The target was a YhcH/YjgK/YiaL family protein from Parachlamydiaceae, possibly a single domain of it, and the binder was a 93-residue minibinder. All the structures and outcomes described here were computational predictions, and none was measured in the lab.

Target sequence: MIIDDLSHANRYLPIHPLFKEAFEFILRAHTQSLPPQKIYLKDERLIAIVEAREGRKRGEVPLEAHKKYIDMQYTLSGQEEIGWKWKGECQHFSEPYQDERDIMFFSDQPSLWIPMVKNKFVIFFPEDAHAPFVSNEHINKIIVKIAIE

Starting binder: SLDEIEKLLAELKKLVEELKNSDDRKERKELKKEIRKLMKVLEKAMEKFIDKFFSDDNDDDDLKRFIKILFKFDDYFKIFKKLDKFDDDDDDQ

A model of the two together, with the target as the first chain:
């Protein structure tokens, strides 16, 4: 897991060739009023998801993980918290891996909670189980899915 | 350049403030037209900066400066949208 300020984005570009375009999309989202949508920035290799919905309570959000994609997440508006746990410590599937959605769910409790403050981004690798959209507010956010290949 | 974008942002701030203080229907219509045009110019300039930013020679200070610009632009955009909504009969272009 990586958590940092968006002004430090240059440090992380060597990790994956498509991280540059992922950060560029997040920066451009501030200049545009994008509706909720799914955008294929580079076919299935780079997918941007703009989401807007009411937050959920901590107890209502299971930990989720992915096998095929890295998740870069950035909160545009609202007070979001994201729960985190290393997948290797998750003991209890609540839903087994679904290949068509690239997702699995765990009922384990998060090990920590990440406050998504102004300018903060988070990168979740396949080993990072996370519980997003925790808030008592309406949340607007960006999820960029970067294929591992 | 960031200097050019900051000059355009200062002009946008000035026009939005003029719109806030204007009572004249004709003046408000012209100010809205100028603000929309300037916002388009700013959006294009900022997109060009983003396209080039992750080249060599850019550092964290330049990105920090640019992110500050983005937040100010977003603030003025929101203020403008509120002011535009209050004039419900004559100003869509």
């Amino acid at each position: 897991m990586i958590i940092d300020d968006l002004s430090h984005a240059n440090r992380y570009l060597p990790i994956h060739p498509l991280f540059k375009e992922a950060f560029e999309f997040i920066l451009r989202a501030h200049t545009q009023s994008l509706p909720p949508q799914k955008i294929y920035l580079k076919d299935e290799r780079l997918i941007a998801i703009v989401e807007a919905r009411e937050g959920r309570k901590r107890g209502e959000v299971p930990l989720e993980a992915h096998k095929k994609y890295i998740d870069m997440q950035y909160t545009l508006s609202g007070q979001e918290e994201i729960g985190w746990k290393w997948k290797g410590e998750c003991q209890h599937f609540s839903e087994p891996y679904q290949d068509e959605r690239d997702i699995m769910f765990f009922s384990d409790q998060p090990s920590l909670w990440i406050p998504m403050v102004k300018n903060k981004f988070v990168i979740f690798f396949p080993e990072d189980a996370h519980a997003p959209f925790v808030s008592n507010e309406h949340i607007n956010k960006i999820i960029v899915k970067i294929a591992i290949e | 350049s960031l200097d050019e974008i900051e000059k355009l942002l200062a002009e946008l701030k000035k026009l939005v403030e003029e719109l806030k203080n204007s009572d004249d229907r004709k003046e408000r219509k012209e100010l809205k037209k100028e603000i929309r045009k300037l916002m388009k110019v700013l959006e294009k300039a900022m997109e060009k900066f983003i396209d080039k930013f992750f080249s060599d020679d850019n550092d964290d200070d330049d990105l920090k400066r640019f992110i500050k610009i983005l937040f100010k632009f977003d603030d003025y955009f929101k203020i403008f949208k509120k002011l535009d909504k209050f004039d419900d009969d004559d100003d869509d272009q």

The site centred on a helical stretch of the target running from Lys20 to Thr31, where Phe23 and Leu27 offered hydrophobic surface beside the charged Glu24 and Arg28. Around it lay the segment from Asp5 to Leu13, a strand from Tyr74 to Ser77, and loops carrying Gln32, Ser33, Lys118 and Asn119. The binder faced this surface with its second and third helices and the loop between them. Every swap below was made in the binder.

## Step 1: Ser1Gly and Phe71Asn

Ser1 had no lasting contact with the target, while Phe71, in the third helix, rested against the target's His30, Lys118 and Asn119. With both swapped, the design ranked about the same and was set aside. Gly1 stayed clear of the target. Asn71 lost His30, kept Lys118 and hydrogen-bonded to Asn119, which the binder's Ile67 now reached too. This polar patch apparently did not require an aromatic ring.

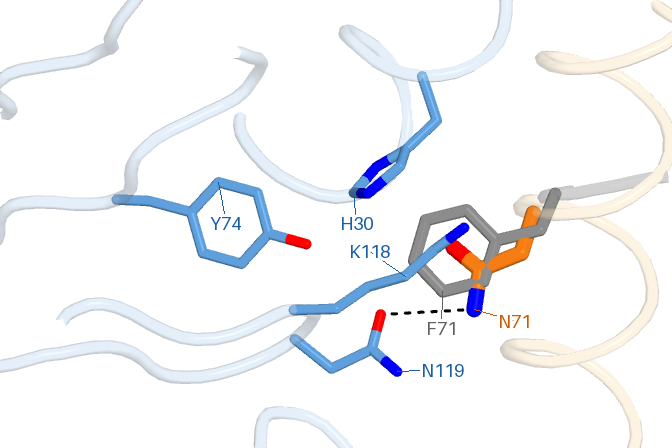
Phe71Asn near the target's His30, Tyr74, Lys118 and Asn119, with the old side chain in gray, the new one in orange and target residues in blue. These views use one predicted model apiece and draw its polar contacts as dashes; only those that persist from model to model count as bonds in the text.

## Step 2: Lys81Val

Lys81, further along the third helix, had no regular partner on the target. Valine left the ranking essentially unchanged and was not kept. It found no partner either, which probably explained why losing the charge mattered so little.

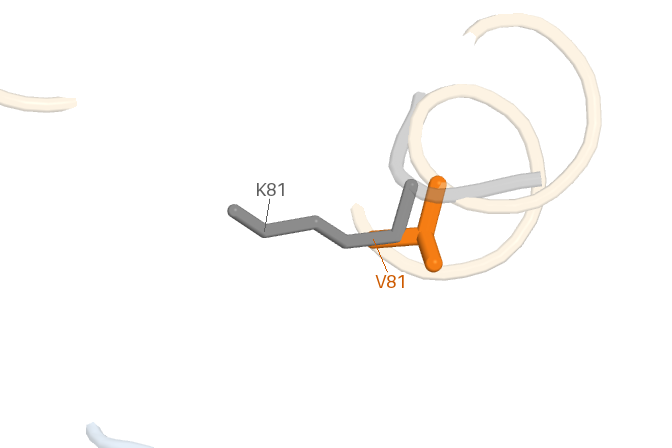
Lys81Val, with no target residue near enough to be drawn.

## Step 3: Phe54Glu

Phe54 reached from the connecting loop into a pocket formed by the target's Ala9, Asn10, Leu13, Lys20, Phe23, Glu24 and Leu27. The glutamate variant ranked far worse and was dropped. It could not be placed reliably on the target, so there were no new contacts to read. A carboxylate would be costly to bury among those hydrophobic side chains, and nearby Glu24 may have repelled it.

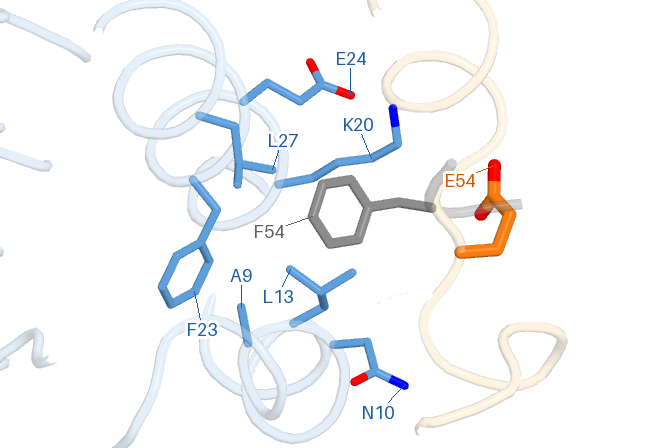
Phe54Glu with the target's Ala9, Asn10, Leu13, Lys20, Phe23, Glu24 and Leu27.

## Step 4: Phe53Lys

The neighbouring loop residue, Phe53, leaned on the target's Asn10. Lysine here ranked level with the best design so far, which stayed in place. The new side chain only grazed Asn10, suggesting that the ring's contact at the pocket's rim had contributed little.

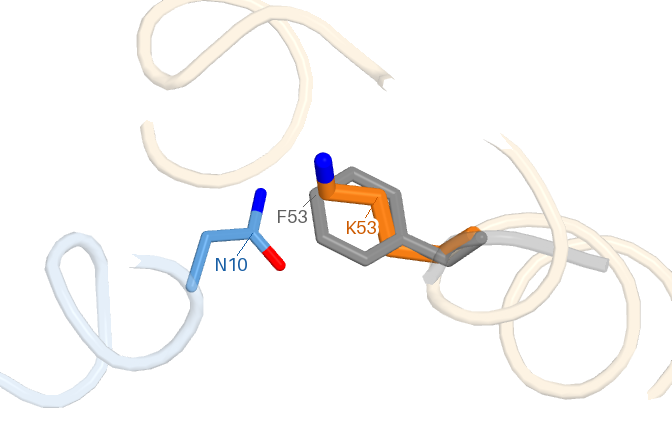
Phe53Lys beside the target's Asn10.

## Step 5: Phe53Asn

The same phenylalanine, with its Asn10 contact, was next swapped for asparagine. The ranking again held steady, and Phe53 remained. Asn53 made only glancing contact with Asn10. Since both a long charged side chain and a short neutral one were tolerated, the position seemed exposed and undemanding.

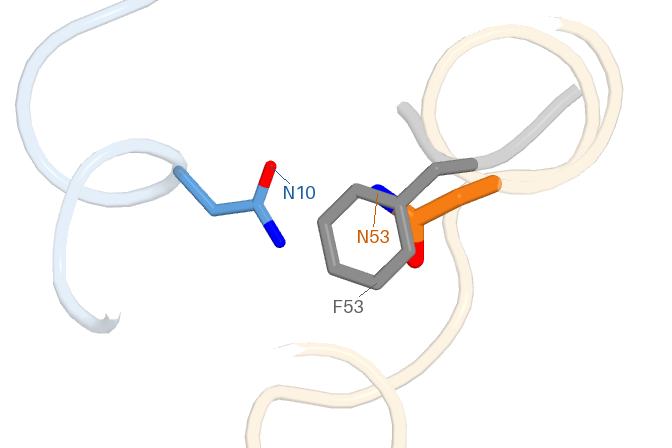
Phe53Asn beside the target's Asn10.

## Step 6: Ile50Glu and Leu70Thr

Ile50, in the second helix, lay against the target's Glu24, Leu27 and Arg28, and Leu70, in the third, against Leu27 and His30. Swapped together, they gave a design that ranked far worse and was discarded. No dependable bound arrangement emerged. Both residues had covered Leu27, so a charge on one side and a smaller polar group on the other probably spoiled that hydrophobic seal, though the harm could not be assigned to either swap alone.

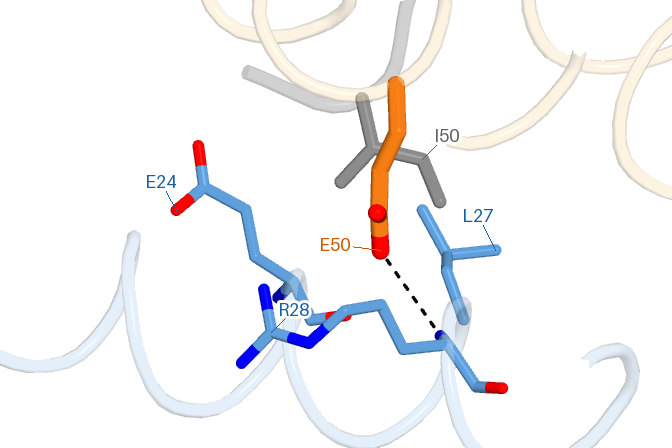
Ile50Glu with the target's Glu24, Leu27 and Arg28.

## Step 7: Ile67Leu

Ile67, in the third helix, contacted the target's Leu6, Ser7 and Leu27. Its isomer made no real difference to the ranking and was not adopted. Leu67 held Leu6 and Ser7 but let go of Leu27, and the binder's Phe54 lost Leu13. The precise branching of the side chain appeared unimportant here.

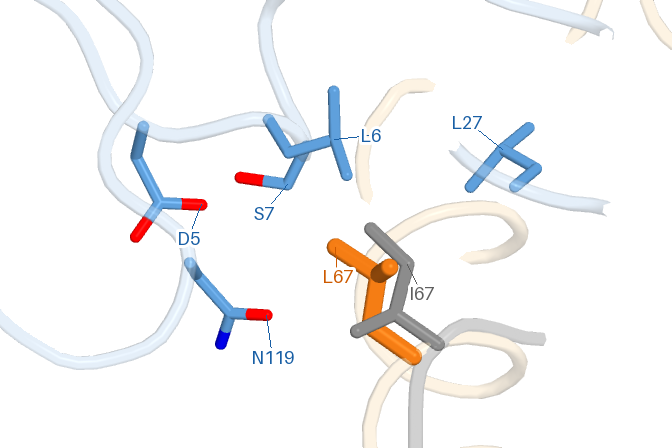
Ile67Leu among the target's Asp5, Leu6, Ser7, Leu27 and Asn119.

## Step 8: Leu63Met

Leu63, a helical turn earlier, sat against the target's Ser7. With methionine the design ranked better and became the best design so far. Met63 contacted Asn10 in place of Ser7, while the binder's Phe53 took over a Leu27 contact from Phe54. The longer, unbranched side chain may have settled more easily along the edge of the pocket.

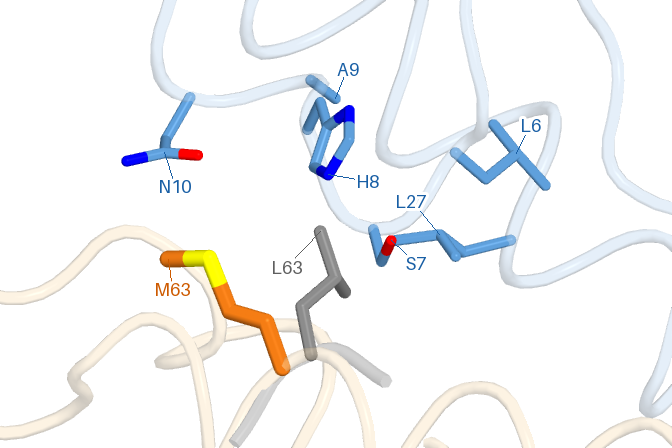
Leu63Met with the target's Leu6, Ser7, His8, Ala9, Asn10 and Leu27.

## Step 9: Ile67Thr

In the Met63 design, Ile67 touched the target's Leu6 and Ser7. Threonine ranked neither better nor worse to any meaningful degree, so isoleucine stayed. Thr67 preserved both contacts, and the binder's Phe54 regained Leu27. Tolerance of a hydroxyl as well as leucine suggested a position only partly buried.

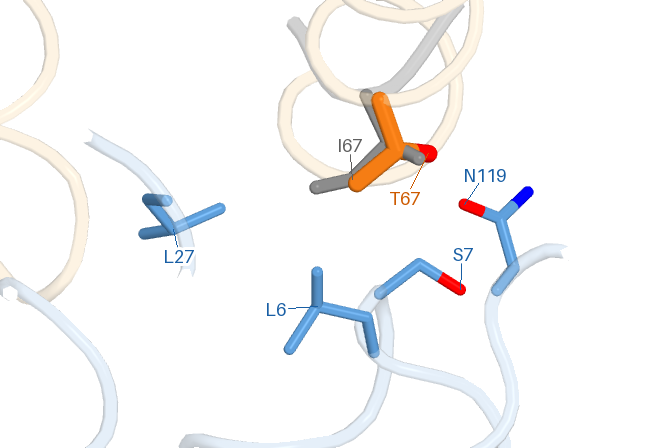
Ile67Thr with the target's Leu6, Ser7, Leu27 and Asn119.

## Step 10: Phe54Asn

At this point Phe54 was nestled among the target's Ala9, Asn10, Leu13, Lys20, Phe23 and Glu24. Asparagine ranked far worse and was rejected, leaving the binder's position on the target uncertain. Because a neutral amide fared as poorly as glutamate, charge alone could not explain both results. The likelier common cause was the loss of a large hydrophobic group from the pocket.

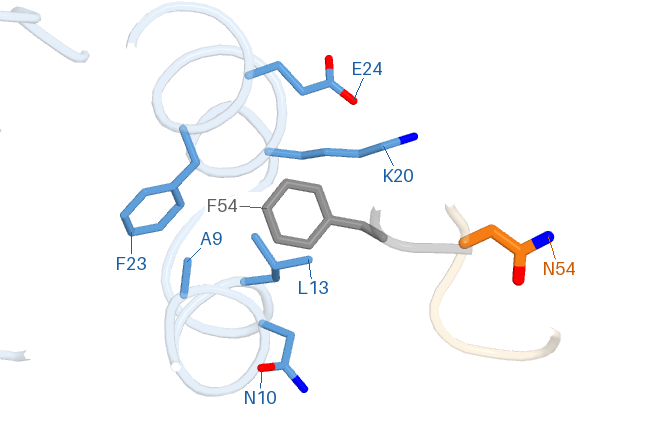
Phe54Asn, overlaid on the earlier design's pose, with the target's Ala9, Asn10, Leu13, Lys20, Phe23 and Glu24.

## Step 11: Phe54Leu and Met63Phe

This step changed both Phe54, in that same pocket, and Met63, which lay on the target's Asn10. The pair ranked worse, and neither swap was kept. Leu54 touched Lys20, Phe23, Glu24 and Leu27 but no longer Ala9, Asn10 or Leu13, and Phe63 met Ser7 instead of Asn10. Elsewhere, the binder's Phe53 left Leu27 and its Asp51 came close to the like-charged Glu24. A new hydrogen bond from the binder's Asp74 to His30 and a salt bridge from its Asp75 to Lys118 did not make up the difference. An underfilled pocket was a plausible cause, but the stiff ring at 63 could have contributed.

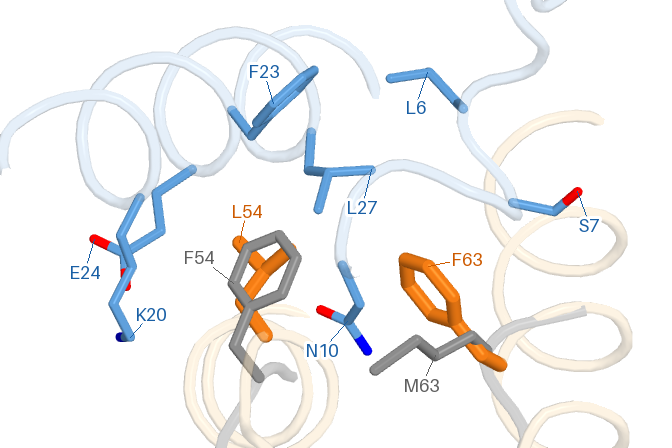
Phe54Leu and Met63Phe with the target's Leu6, Ser7, Asn10, Lys20, Phe23, Glu24 and Leu27.

## Step 12: Glu43Arg and Ile67Val

Glu43, in the second helix, only brushed the target's Thr31, while Ile67 still lay on Leu6 and Ser7. The double swap ranked better, and both changes were carried forward. Arg43 lay against Thr31 and hydrogen-bonded to its backbone, and Val67 contacted Ser7 and Asn119. Arginine can donate a hydrogen bond to a backbone carbonyl, which glutamate normally cannot. That offered a possible explanation, but neither swap was tested alone.

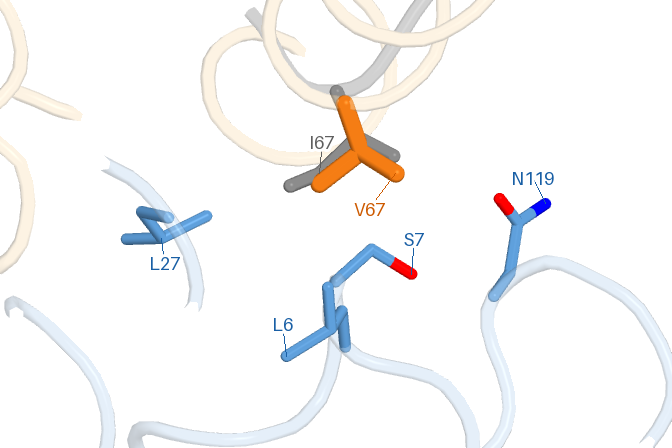
Ile67Val with the target's Leu6, Ser7, Leu27 and Asn119.

## Step 13: Asp74Arg

The binder's Asp74, in the third helix, was at the very edge of contact with the target's His30. Arginine ranked better, making this the best design so far. Arg74 lay along His30 and hydrogen-bonded both to it and to the backbone of the target's Leu76, while the binder's Phe71 gave up His30 and Asn119. Greater reach probably helped, letting one side chain span from the target's helix to its strand.

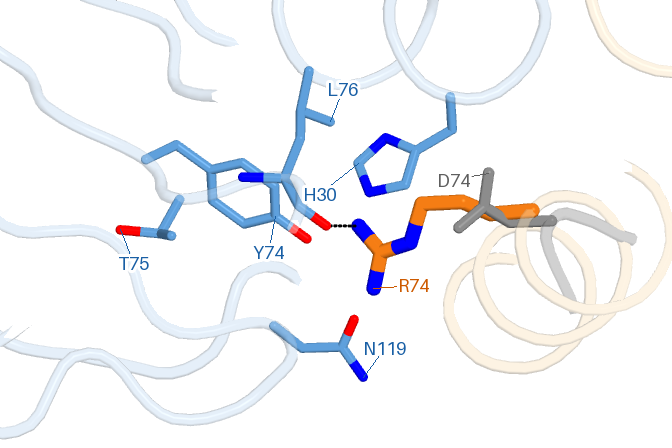
Asp74Arg with the target's His30, Tyr74, Thr75, Leu76 and Asn119.

## Step 14: Asp57Gly and Asn58Ala

Neither Asp57 nor Asn58, both in the connecting loop, had a persistent target contact. The design with both shortened ranked worse and went no further. Gly57 and Ala58 just skimmed the target's Asn10. The binder gained contacts from Phe54 to Leu27 and from Met63 to Ser7, plus a salt bridge from Asp60 to the target's Arg11. However, the binder's Arg43 no longer lay against Thr31, and its Glu47 lost hydrogen bonds to Thr31 and Gln32. The original residues may have held the loop in shape and so positioned the helices, although the contacts did not establish this.

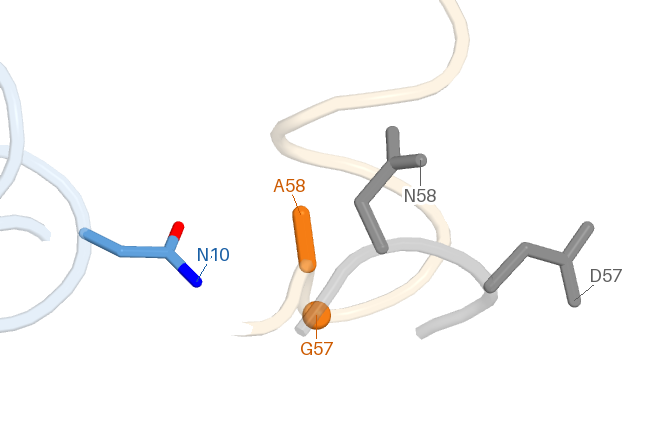
Asp57Gly and Asn58Ala near the target's Asn10.

## Step 15: Phe77Leu

Phe77, in the third helix, rested on the target's Ser33. Leucine gave much the same ranking and was not retained. Leu77 scarcely reached Ser33, which gained a hydrogen bond from the binder's Lys81, and Arg74 lost its hydrogen bonds to the target's His30 and Leu76. These changes may have offset one another, or those particular bonds may have been only part of arginine's benefit.

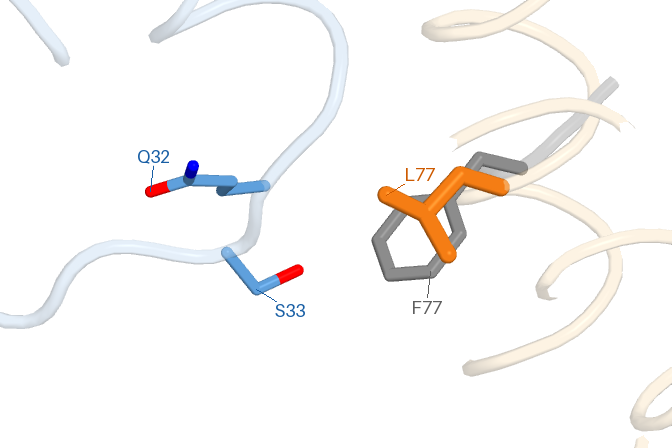
Phe77Leu beside the target's Gln32 and Ser33.

## The final design and what the target wanted

The overall best was the design from step 13, carrying Glu43Arg, Leu63Met, Ile67Val and Asp74Arg. It ranked far better than the start, and its interface was predicted with confidence.

Final binder: SLDEIEKLLAELKKLVEELKNSDDRKERKELKKEIRKLMKVLRKAMEKFIDKFFSDDNDDDDMKRFVKILFKFRDYFKIFKKLDKFDDDDDDQ

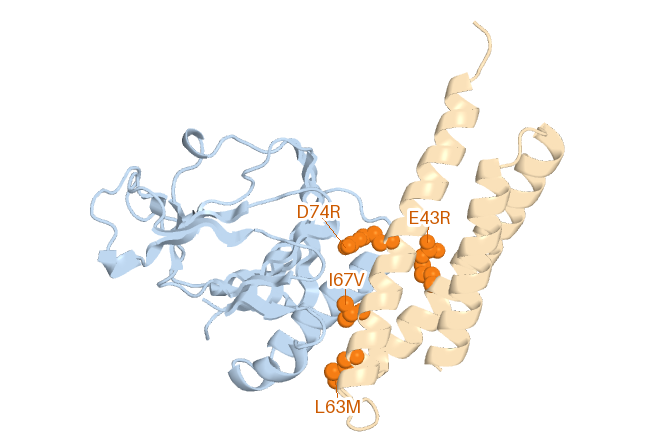
The whole final complex, with the target in pale blue, the binder in pale orange and the side chains that differ from the start as orange spheres.

The predictions favored a hydrophobic centre. The binder needed a large nonpolar side chain at 54, with phenylalanine the best tried, in the pocket lined by the target's Ala9, Leu13 and Phe23. Ile50 and Leu70, tested only as a pair, appeared to matter as cover for the target's Leu27, and flexible methionine suited position 63 beside Asn10.

At the rim, the predictions favored long hydrogen-bond donors: arginine at 74, facing the target's His30 and Leu76, and possibly at 43, facing Thr31. The binder's Glu47 bonded to Thr31 and Gln32 and its Asp51 paired with Arg28, though neither was varied. Positions 1, 53, 67, 71, 77 and 81 tolerated the swaps tried. The changes to avoid, on these predictions, were polar or charged groups in the hydrophobic centre and trimming loop residues 57 and 58 together merely because they seemed to touch nothing.